# Substitutions in a minibinder against an EfeO-type cupredoxin-like protein

The target is the EfeO-type cupredoxin-like domain-containing protein from a Thermoleophilaceae bacterium.

Target sequence: MRAASVLLFAGASILSAGCSDAPDDRPARSVTVPPSKAVEIRAEEYRFDPGRVVVKEAGAGARLRIVMRNRGKLAHNLNVRKEDRDLASIRSFPPGQERAVSASLTPGDYELVCTVADHEDLGMVGKLEVR

Starting binder sequence: QQYVVEEMDEDFIESQIRWYAERFPDPEKAREFKRKAEEIRSDDEFEDLVSEMQREIEREYFRR

The predicted pose of the binder on its target:
């Protein structure tokens, strides 16, 4: 059911292009911060909140502090990814805890990804834009 | 990600695995995962084990 259910629903959604207009594709919450402010993210099943972070006025790049709180019921991690490379990571940790990582990032578009189990396939991804 | 690698000490690994072991419905699985945790040498191995344990928990509680 898991992979087949996702594939079947995704396939049906592709075959029924209009279905993607209604379901869980609502825009993620977006925040914009300066590079001096910590990027604060909440994790739950199966999303990051905010799902999109814009770091503005980063110049040639920024050293960012990324703080994640696990507000879910399951373990979650956070990987800052670009071009299939993880550039910074917060290791998996249980609900009710908070962890942080610092990362030096150049301007560009990055993904936030939870790689625990199948959470990425369930939609636990976000965006980090450094401008 | 040197910081993440340097924090992979026995206390952190043990505390994370203990959290999962206390929540398994099957104590045999809990013992199996605790033994696997003793062999962890890298962040990738830690995350792989967490994912394996999490799939077992999710099958029992949240997923099919």
């Amino acid at each position: 059911m898991r992979a087949a259910s996702v594939l079947l629903f995704a396939g049906a959604s592709i075959l029924s292009a209009g279905c993607s207009d209604a379901p869980d594709d609502r825009p993620a919450r977006s925040v914009t911060v300066p590079p001096s402010k910590a990027v604060e993210i909440r994790a739950e099943e199966y999303r990051f909140d905010p799902g999109r972070v814009v770091v503005k006025e980063a110049g040639a790049g920024a050293r960012l502090r990324i703080v994640m709180r696990n507000r879910g019921k399951l373990a979650h991690n956070l990987n800052v990814r670009k071009e299939d490379r993880d550039l910074a990571s917060i290791r998996s940790f249980p609900p009710g805890q908070e962890r942080a990582v610092s990362a030096s990032l150049t301007p560009g578009d990055y993904e936030l990804v939870c790689t625990v189990a199948d959470h990425e396939d369930l939609g636990m991804v976000g965006k980090l834009e450094v401008r | 990600q040197q910081y993440v690698v340097e924090e992979m000490d026995e206390d952190f690994i043990e505390s994370q695995i203990r959290w999962y072991a206390e929540r398994f419905p099957d104590p045999e699985k809990a013992r199996e995962f605790k033994r696997k945790a003793e062999e962890i040498r890298s962040d990738d191995e830690f995350e792989d084990l967490v994912s394996e344990m999490q799939r077992e928990i999710e099958r029992e509680y949240f997923r099919r």

All structures and outcomes here are computed predictions, plausible but untested by experiment.

## The target's Arg91 and the binder's chain ends

Trial 1 gives the binder aspartate in place of Glu7, proline in place of Phe46 and glutamate in place of Gln54, and predicted affinity falls sharply. Originally, the Glu7 backbone hydrogen-bonds to target Arg91, and Phe46 rests against the same arginine. Gln54 lies against target Leu74, Val116 and Ala117 and hydrogen-bonds to the backbone of Ala75. The variant cannot be placed reliably on the target. Proline may disrupt the binder's helix 3, but the three effects cannot be separated. The starting sequence remains the working design.

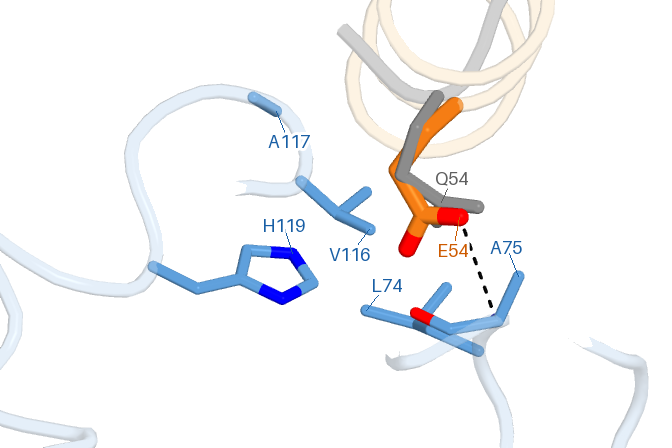
Glutamate (orange) in place of binder Gln54 (gray), with target Leu74, Ala75, Val116, Ala117 and His119 in blue. These views use one predicted model apiece and draw its polar contacts as dashes; the discussion ignores those that don't recur across predictions.

Trial 2, leucine in place of binder Phe46, is predicted to destabilize the complex. Leucine only grazes target Arg91, and binder Met8 also loses its contact with that residue. A broad aromatic ring probably supports the long arginine side chain better than the smaller leucine can. Phe46 stays.

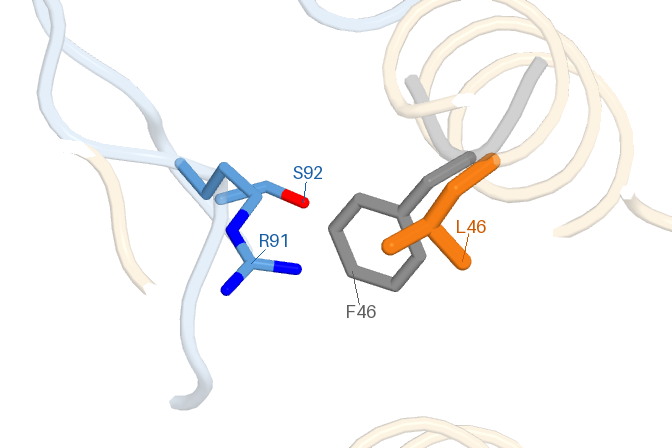
Leucine in place of binder Phe46, with target Arg91 and Ser92.

In trial 3, proline in place of binder Met8 leaves predicted affinity about level. In the binder's N-terminal loop, position 8 leaves target Arg91 and Glu7 loses its backbone hydrogen bond there. Meanwhile, binder Tyr3 meets target Val101, and binder Glu6 gains a salt bridge to target Arg65 and a backbone pairing with Ala100. The gains may offset the losses. The substitution is not kept.

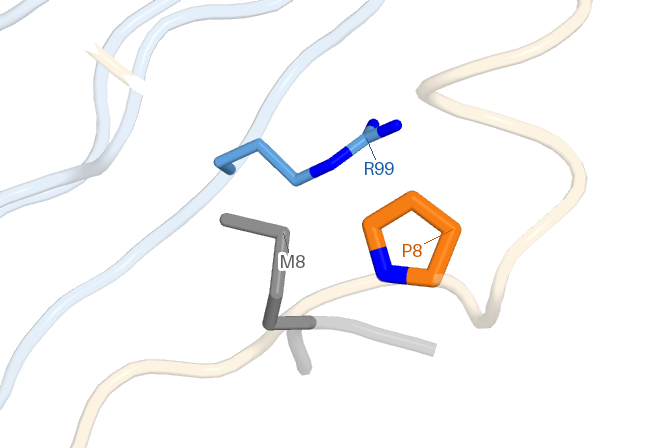
Proline in place of binder Met8, with target Arg99 and the old binder overlaid on the new pose.

Trial 4 puts methionine in place of binder Arg64, with essentially no change in predicted affinity. Neither side chain at this C-terminal position holds a lasting contact with the target, which fits the result. The working design keeps arginine.

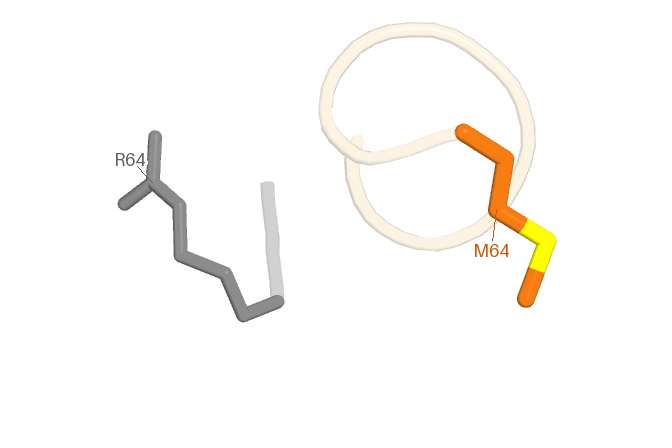
Methionine in place of binder Arg64, with the old binder overlaid on the new pose and no target residue near enough to draw.

Trial 5 combines proline in place of Gln2, glutamate in place of Val5 and proline in place of Glu7 in the binder, and predicted affinity rises. Positions 2 and 5 previously had no settled partners. Now Pro2 brushes target Leu87 and Ala88, and Glu5 lies against target Val101. Pro7 only skims target Arg91, without the earlier backbone hydrogen bond. Prolines restrict backbone motion and may help lay this loop along the target's strands, although no single substitution can be credited. All three enter the working design.

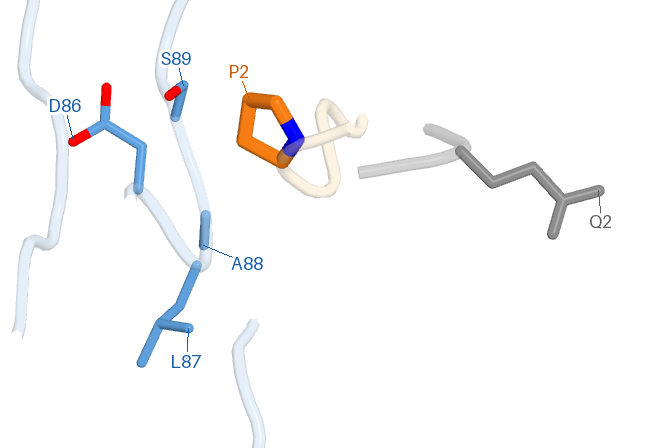
Proline in place of binder Gln2, with target Asp86, Leu87, Ala88 and Ser89 and the old binder overlaid on the new pose.

## Binder helix 3 against the target's loops

With threonine in place of binder Ser51 in trial 6, predicted affinity falls. Both residues hydrogen-bond to the backbone of target Ala117. Threonine also presses against that alanine, and binder Phe12 gains contact with target Arg99, so the contacts do not explain the loss. One possibility is that the beta-branched side chain suits the helix less well. Ser51 stays.

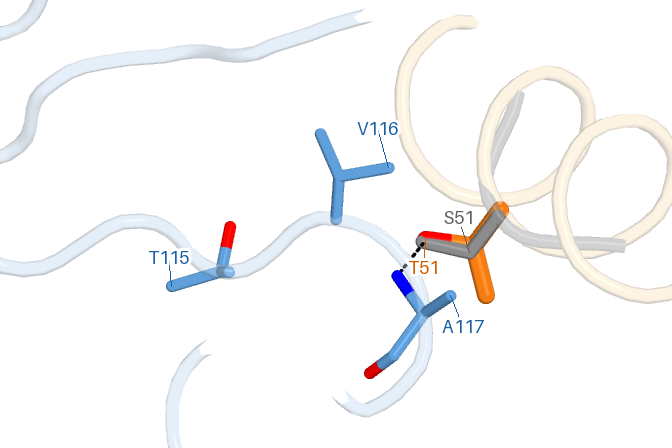
Threonine in place of binder Ser51, with target Thr115, Val116 and Ala117.

Trial 7 gives the binder tyrosine in place of Met8, asparagine in place of Glu47 and tyrosine in place of Gln54, a combination predicted to destabilize the complex greatly. In the working design, Met8 lies against target Arg91, Glu47 hydrogen-bonds to target Asn77 and to the side chain and backbone of Ser92, and Gln54 sits among target Leu74, Ala75, Val116 and Ala117. No dependable bound arrangement emerges for the variant. Asparagine may be too short for the bonds of Glu47, or either tyrosine too bulky, but the cause is unresolved. None is kept.

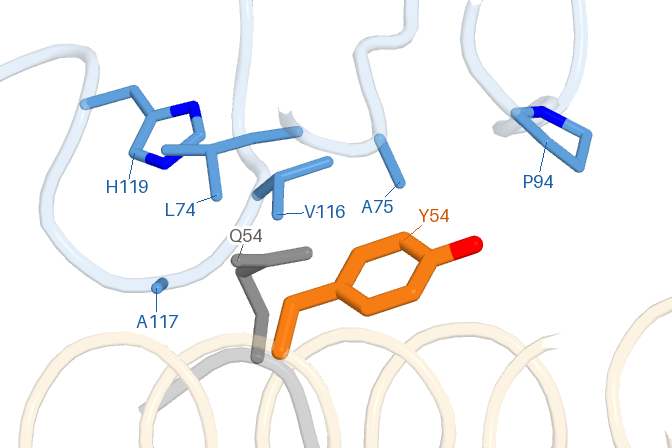
Tyrosine in place of binder Gln54, with the variant overlaid on the earlier pose beside target Leu74, Ala75, Pro94, Val116, Ala117 and His119.

## The binder's N-terminal loop along the target's strands and Arg91

Trial 8, leucine in place of binder Met8, is predicted to stabilize the complex. Leucine rests on target Arg91 as methionine did, and the backbone of binder Pro7 gains a hydrogen bond to that arginine. The less flexible hydrophobic side chain may seat the loop more firmly against the arginine's aliphatic stem. Leu8 joins the working design.

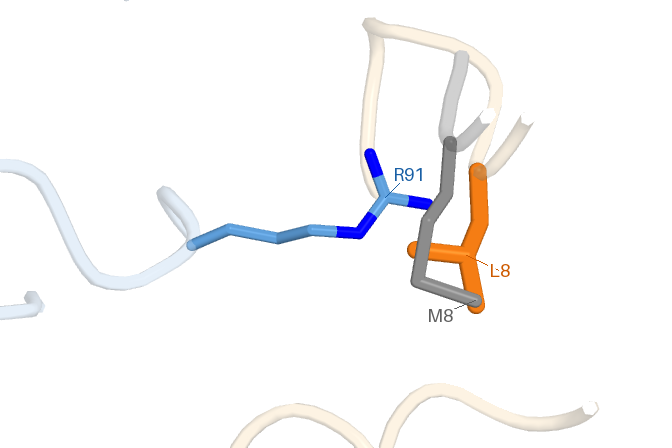
Leucine in place of binder Met8, with target Arg91.

In trial 9, the binder takes phenylalanine in place of Tyr3, isoleucine in place of Val4 and methionine in place of Phe12, and predicted affinity falls. Beforehand, Tyr3 pairs its backbone with target Leu87 and Ser89 and touches Val101, while Val4 meets target Arg91. Neither replacement stays on the target. Met12 preserves the contact of Phe12 with target Arg91, and binder Trp19 gains one with target Leu74. The lost strand pairing is a likely cause, though it cannot be assigned to one substitution. All three are dropped.

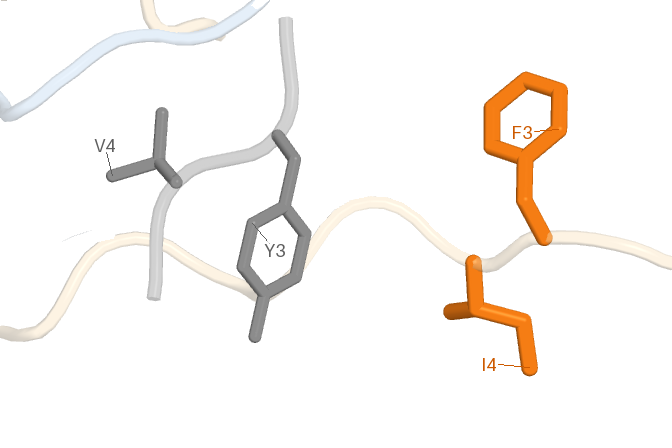
Phenylalanine in place of binder Tyr3 and isoleucine in place of Val4, with the old binder overlaid on the new pose and no target residue near enough to draw.

Trial 10 puts glutamate in place of binder Leu8 and is predicted to destabilize the complex. Despite its complementary charge, glutamate forms no salt bridge with target Arg91. It gives up leucine's contact there and only brushes target Arg99. Binder Pro2 also leaves target Asp86 and Ala88, and binder Tyr3 loses its backbone bond to target Leu87. Nonpolar packing seems more useful here than charge, and Leu8 stays.

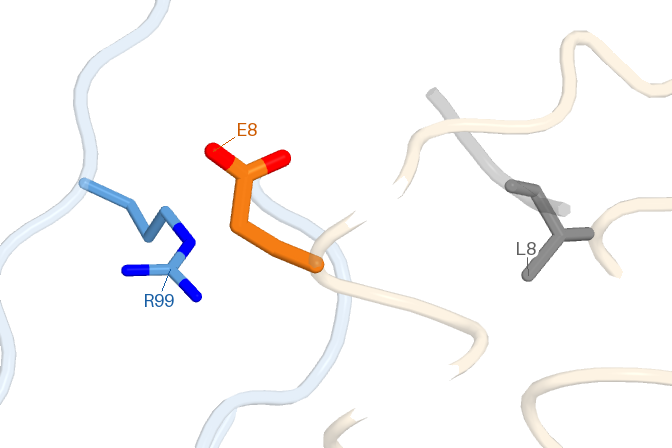
Glutamate in place of binder Leu8, with target Arg99 and the old binder overlaid on the new pose.

With tyrosine in place of binder Val4 in trial 11, predicted affinity rises. Valine reaches only target Arg91, whereas tyrosine covers Ser89 as well, and binder Phe12 picks up target Arg99. The broader aromatic surface apparently outweighs the accompanying losses: the salt bridge from binder Glu5 to target Arg65, the contact of binder Glu6 with target Arg99, and the backbone bond from binder Pro7 to target Arg91. Tyr4 is carried forward.

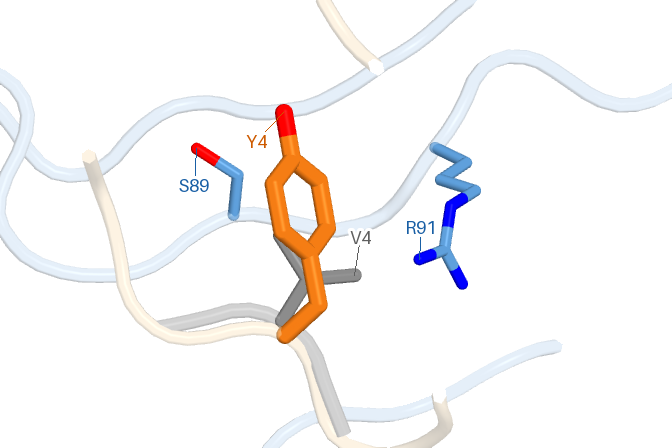
Tyrosine in place of binder Val4, with target Ser89 and Arg91.

Trial 12 has asparagine in place of binder Leu8, and predicted affinity falls steeply. Leucine's packing against target Arg91 disappears, and the polar amide finds no lasting partner. Binder Pro2 loses target Asp86 and Ser89, and binder Tyr3 loses its pairing with target Leu87, although binder Val50 gains target Val116. The pattern suggests that Leu8 helps hold the residues before it in position. The substitution is discarded.

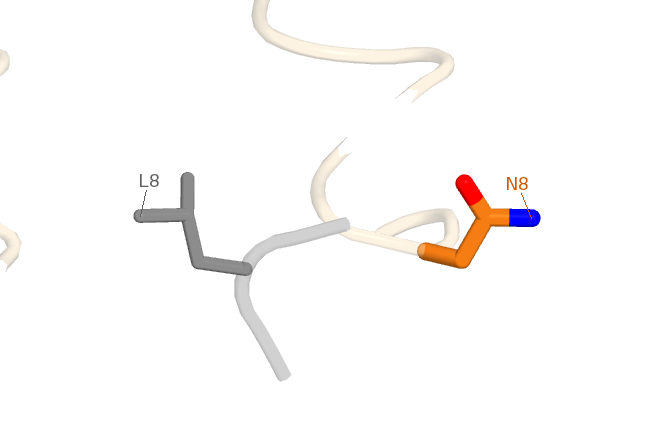
Asparagine in place of binder Leu8, with the old binder overlaid on the new pose and no target residue near enough to draw.

In trial 13, asparagine in place of binder Glu6 leaves predicted affinity much the same. Both residues hydrogen-bond to target Arg91 through their backbone, which may explain why the side chain matters little. Binder Pro2 adds a contact with target Leu87 without evident benefit. The working design is unchanged.

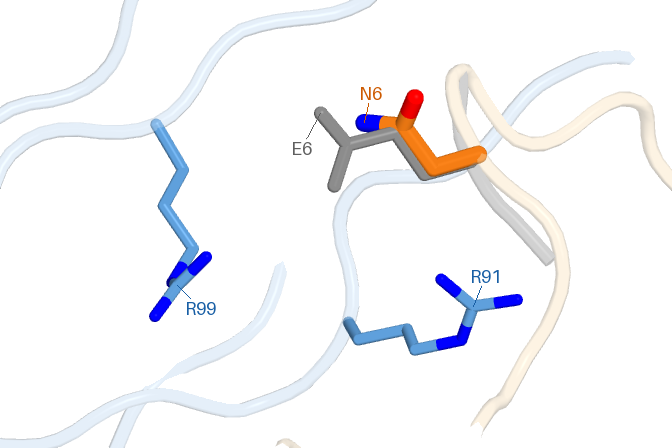
Asparagine in place of binder Glu6, with target Arg91 and Arg99.

Trial 14, alanine in place of binder Leu8, is predicted to destabilize the complex severely. The methyl group does not maintain leucine's contact with target Arg91, and binder Pro2 comes away from target Asp86, Ala88 and Ser89. A new contact between binder Phe12 and target Phe93 does not compensate. In this version of the loop, position 8 appears to need reach as well as nonpolar character. Leucine is retained.

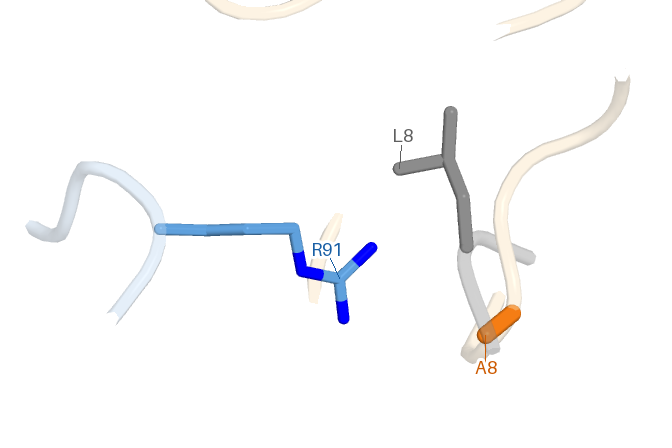
Alanine in place of binder Leu8, with target Arg91.

Trial 15 repeats leucine in place of binder Phe46, now alongside the altered N-terminal loop, and predicted affinity again falls. Leucine makes only glancing contact with target Arg91. Binder Phe12, Gln16 and Val50 also lose their respective contacts with target Arg99, Pro94 and Ser92, suggesting that the ring helps position both helix 1 and helix 3. Phe46 stays.

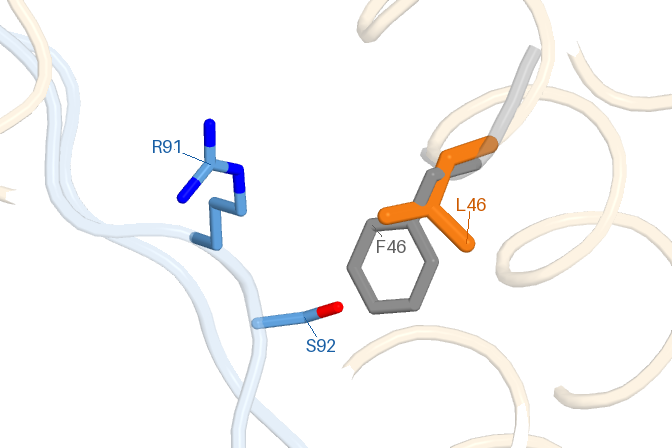
Leucine in place of binder Phe46, beside target Arg91 and Ser92.

Trial 16 puts glutamate in place of binder Tyr3, and predicted affinity holds roughly steady. The backbone pairing with target Leu87 and Ser89 survives, while the residue trades target Val101 for contact with Ala88 and a salt bridge to Arg63. Binder Pro2 gains target Leu87, and binder Glu5 regains its salt bridge to target Arg65. Surface salt bridges often add little because charged groups must shed water to form them, which may apply here. Tyr3 remains in the working design.

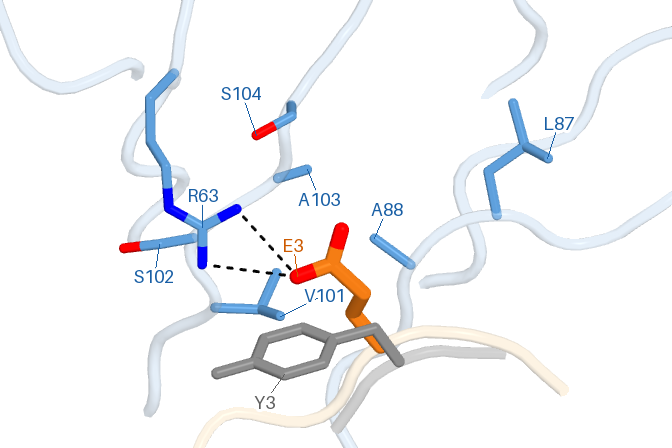
Glutamate in place of binder Tyr3, with target residues including Arg63, Leu87, Ala88, Val101 and Ser102.

## The binder's helices near target Pro94 and His119

Trial 17 gives the binder asparagine in place of Glu6, valine in place of Gln16 and aspartate in place of Gln54, and together they are predicted to stabilize the complex. Asn6 keeps the backbone bond to target Arg91. Where Gln16 lay against target Phe93 and Pro94, Val16 only skims Ser92 and Pro94. Asp54 stays against target Val116 and Ala117, gives up Leu74 and the backbone of Ala75, and gains a hydrogen bond to His119, a good partner for a carboxylate.

Elsewhere, binder Tyr3, Val50 and Ser51 gain packing against target Ser102, Val116 and Ala117, respectively, while binder Phe46 leaves target Arg91. Since Asn6 alone is neutral, the gain probably involves Val16, Asp54 or both, but neither is tested separately. All three substitutions are kept.

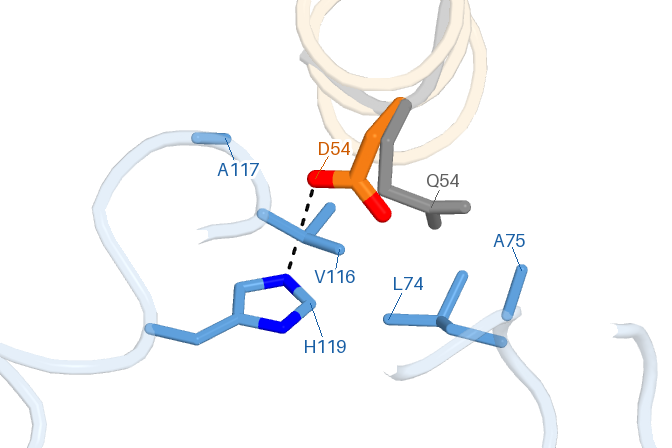
Aspartate in place of binder Gln54, with target Leu74, Ala75, Val116, Ala117 and His119.

## The whole interface

The design from trial 17 is the best overall, with predicted affinity far above that of the start. It carries Pro2, Tyr4, Glu5, Asn6, Pro7, Leu8, Val16 and Asp54.

Final binder sequence: QPYYENPLDEDFIESVIRWYAERFPDPEKAREFKRKAEEIRSDDEFEDLVSEMDREIEREYFRR

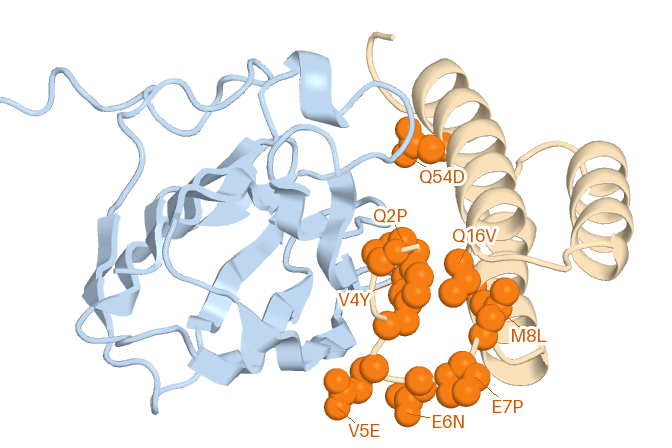
The final complex, with the target in pale blue, the binder in pale orange and the side chains that differ from the start as orange spheres.

The predictions favor a binder whose N-terminal loop runs along the target strand from Asp86 to Ser89. Binder Pro2 lies against this strand, position 3 pairs with its backbone as either tyrosine or glutamate, and Glu5 reaches across to target Arg65. They also favor substantial nonpolar or aromatic side chains around target Arg91, most clearly binder Tyr4 and Leu8, accompanied by Phe12 and a salt bridge from Asp43. Phenylalanine is preferred to leucine at binder position 46 in both comparisons, though its contact with the arginine is absent from the final model.

Along the binder's helices, Trp19 covers target Leu74, Pro94 and Pro95, and binder Tyr20 meets target Ala75. The favored design has carboxylates at binder position 47, for target Asn77 and Ser92, and at positions 54 and 58, for target His119. These features appear in the model but are not tested individually. At binder position 51, a small serine is favored for bonding to the backbone of target Ala117.

The predictions argue against alanine, asparagine or glutamate at binder position 8, leucine at 46, threonine at 51, and changes that peel the N-terminal loop from the target's strand. Proline within helix 3, a shortened side chain at 47 and a bulky ring at 54 also deserve caution, although each appears only in combination with other substitutions.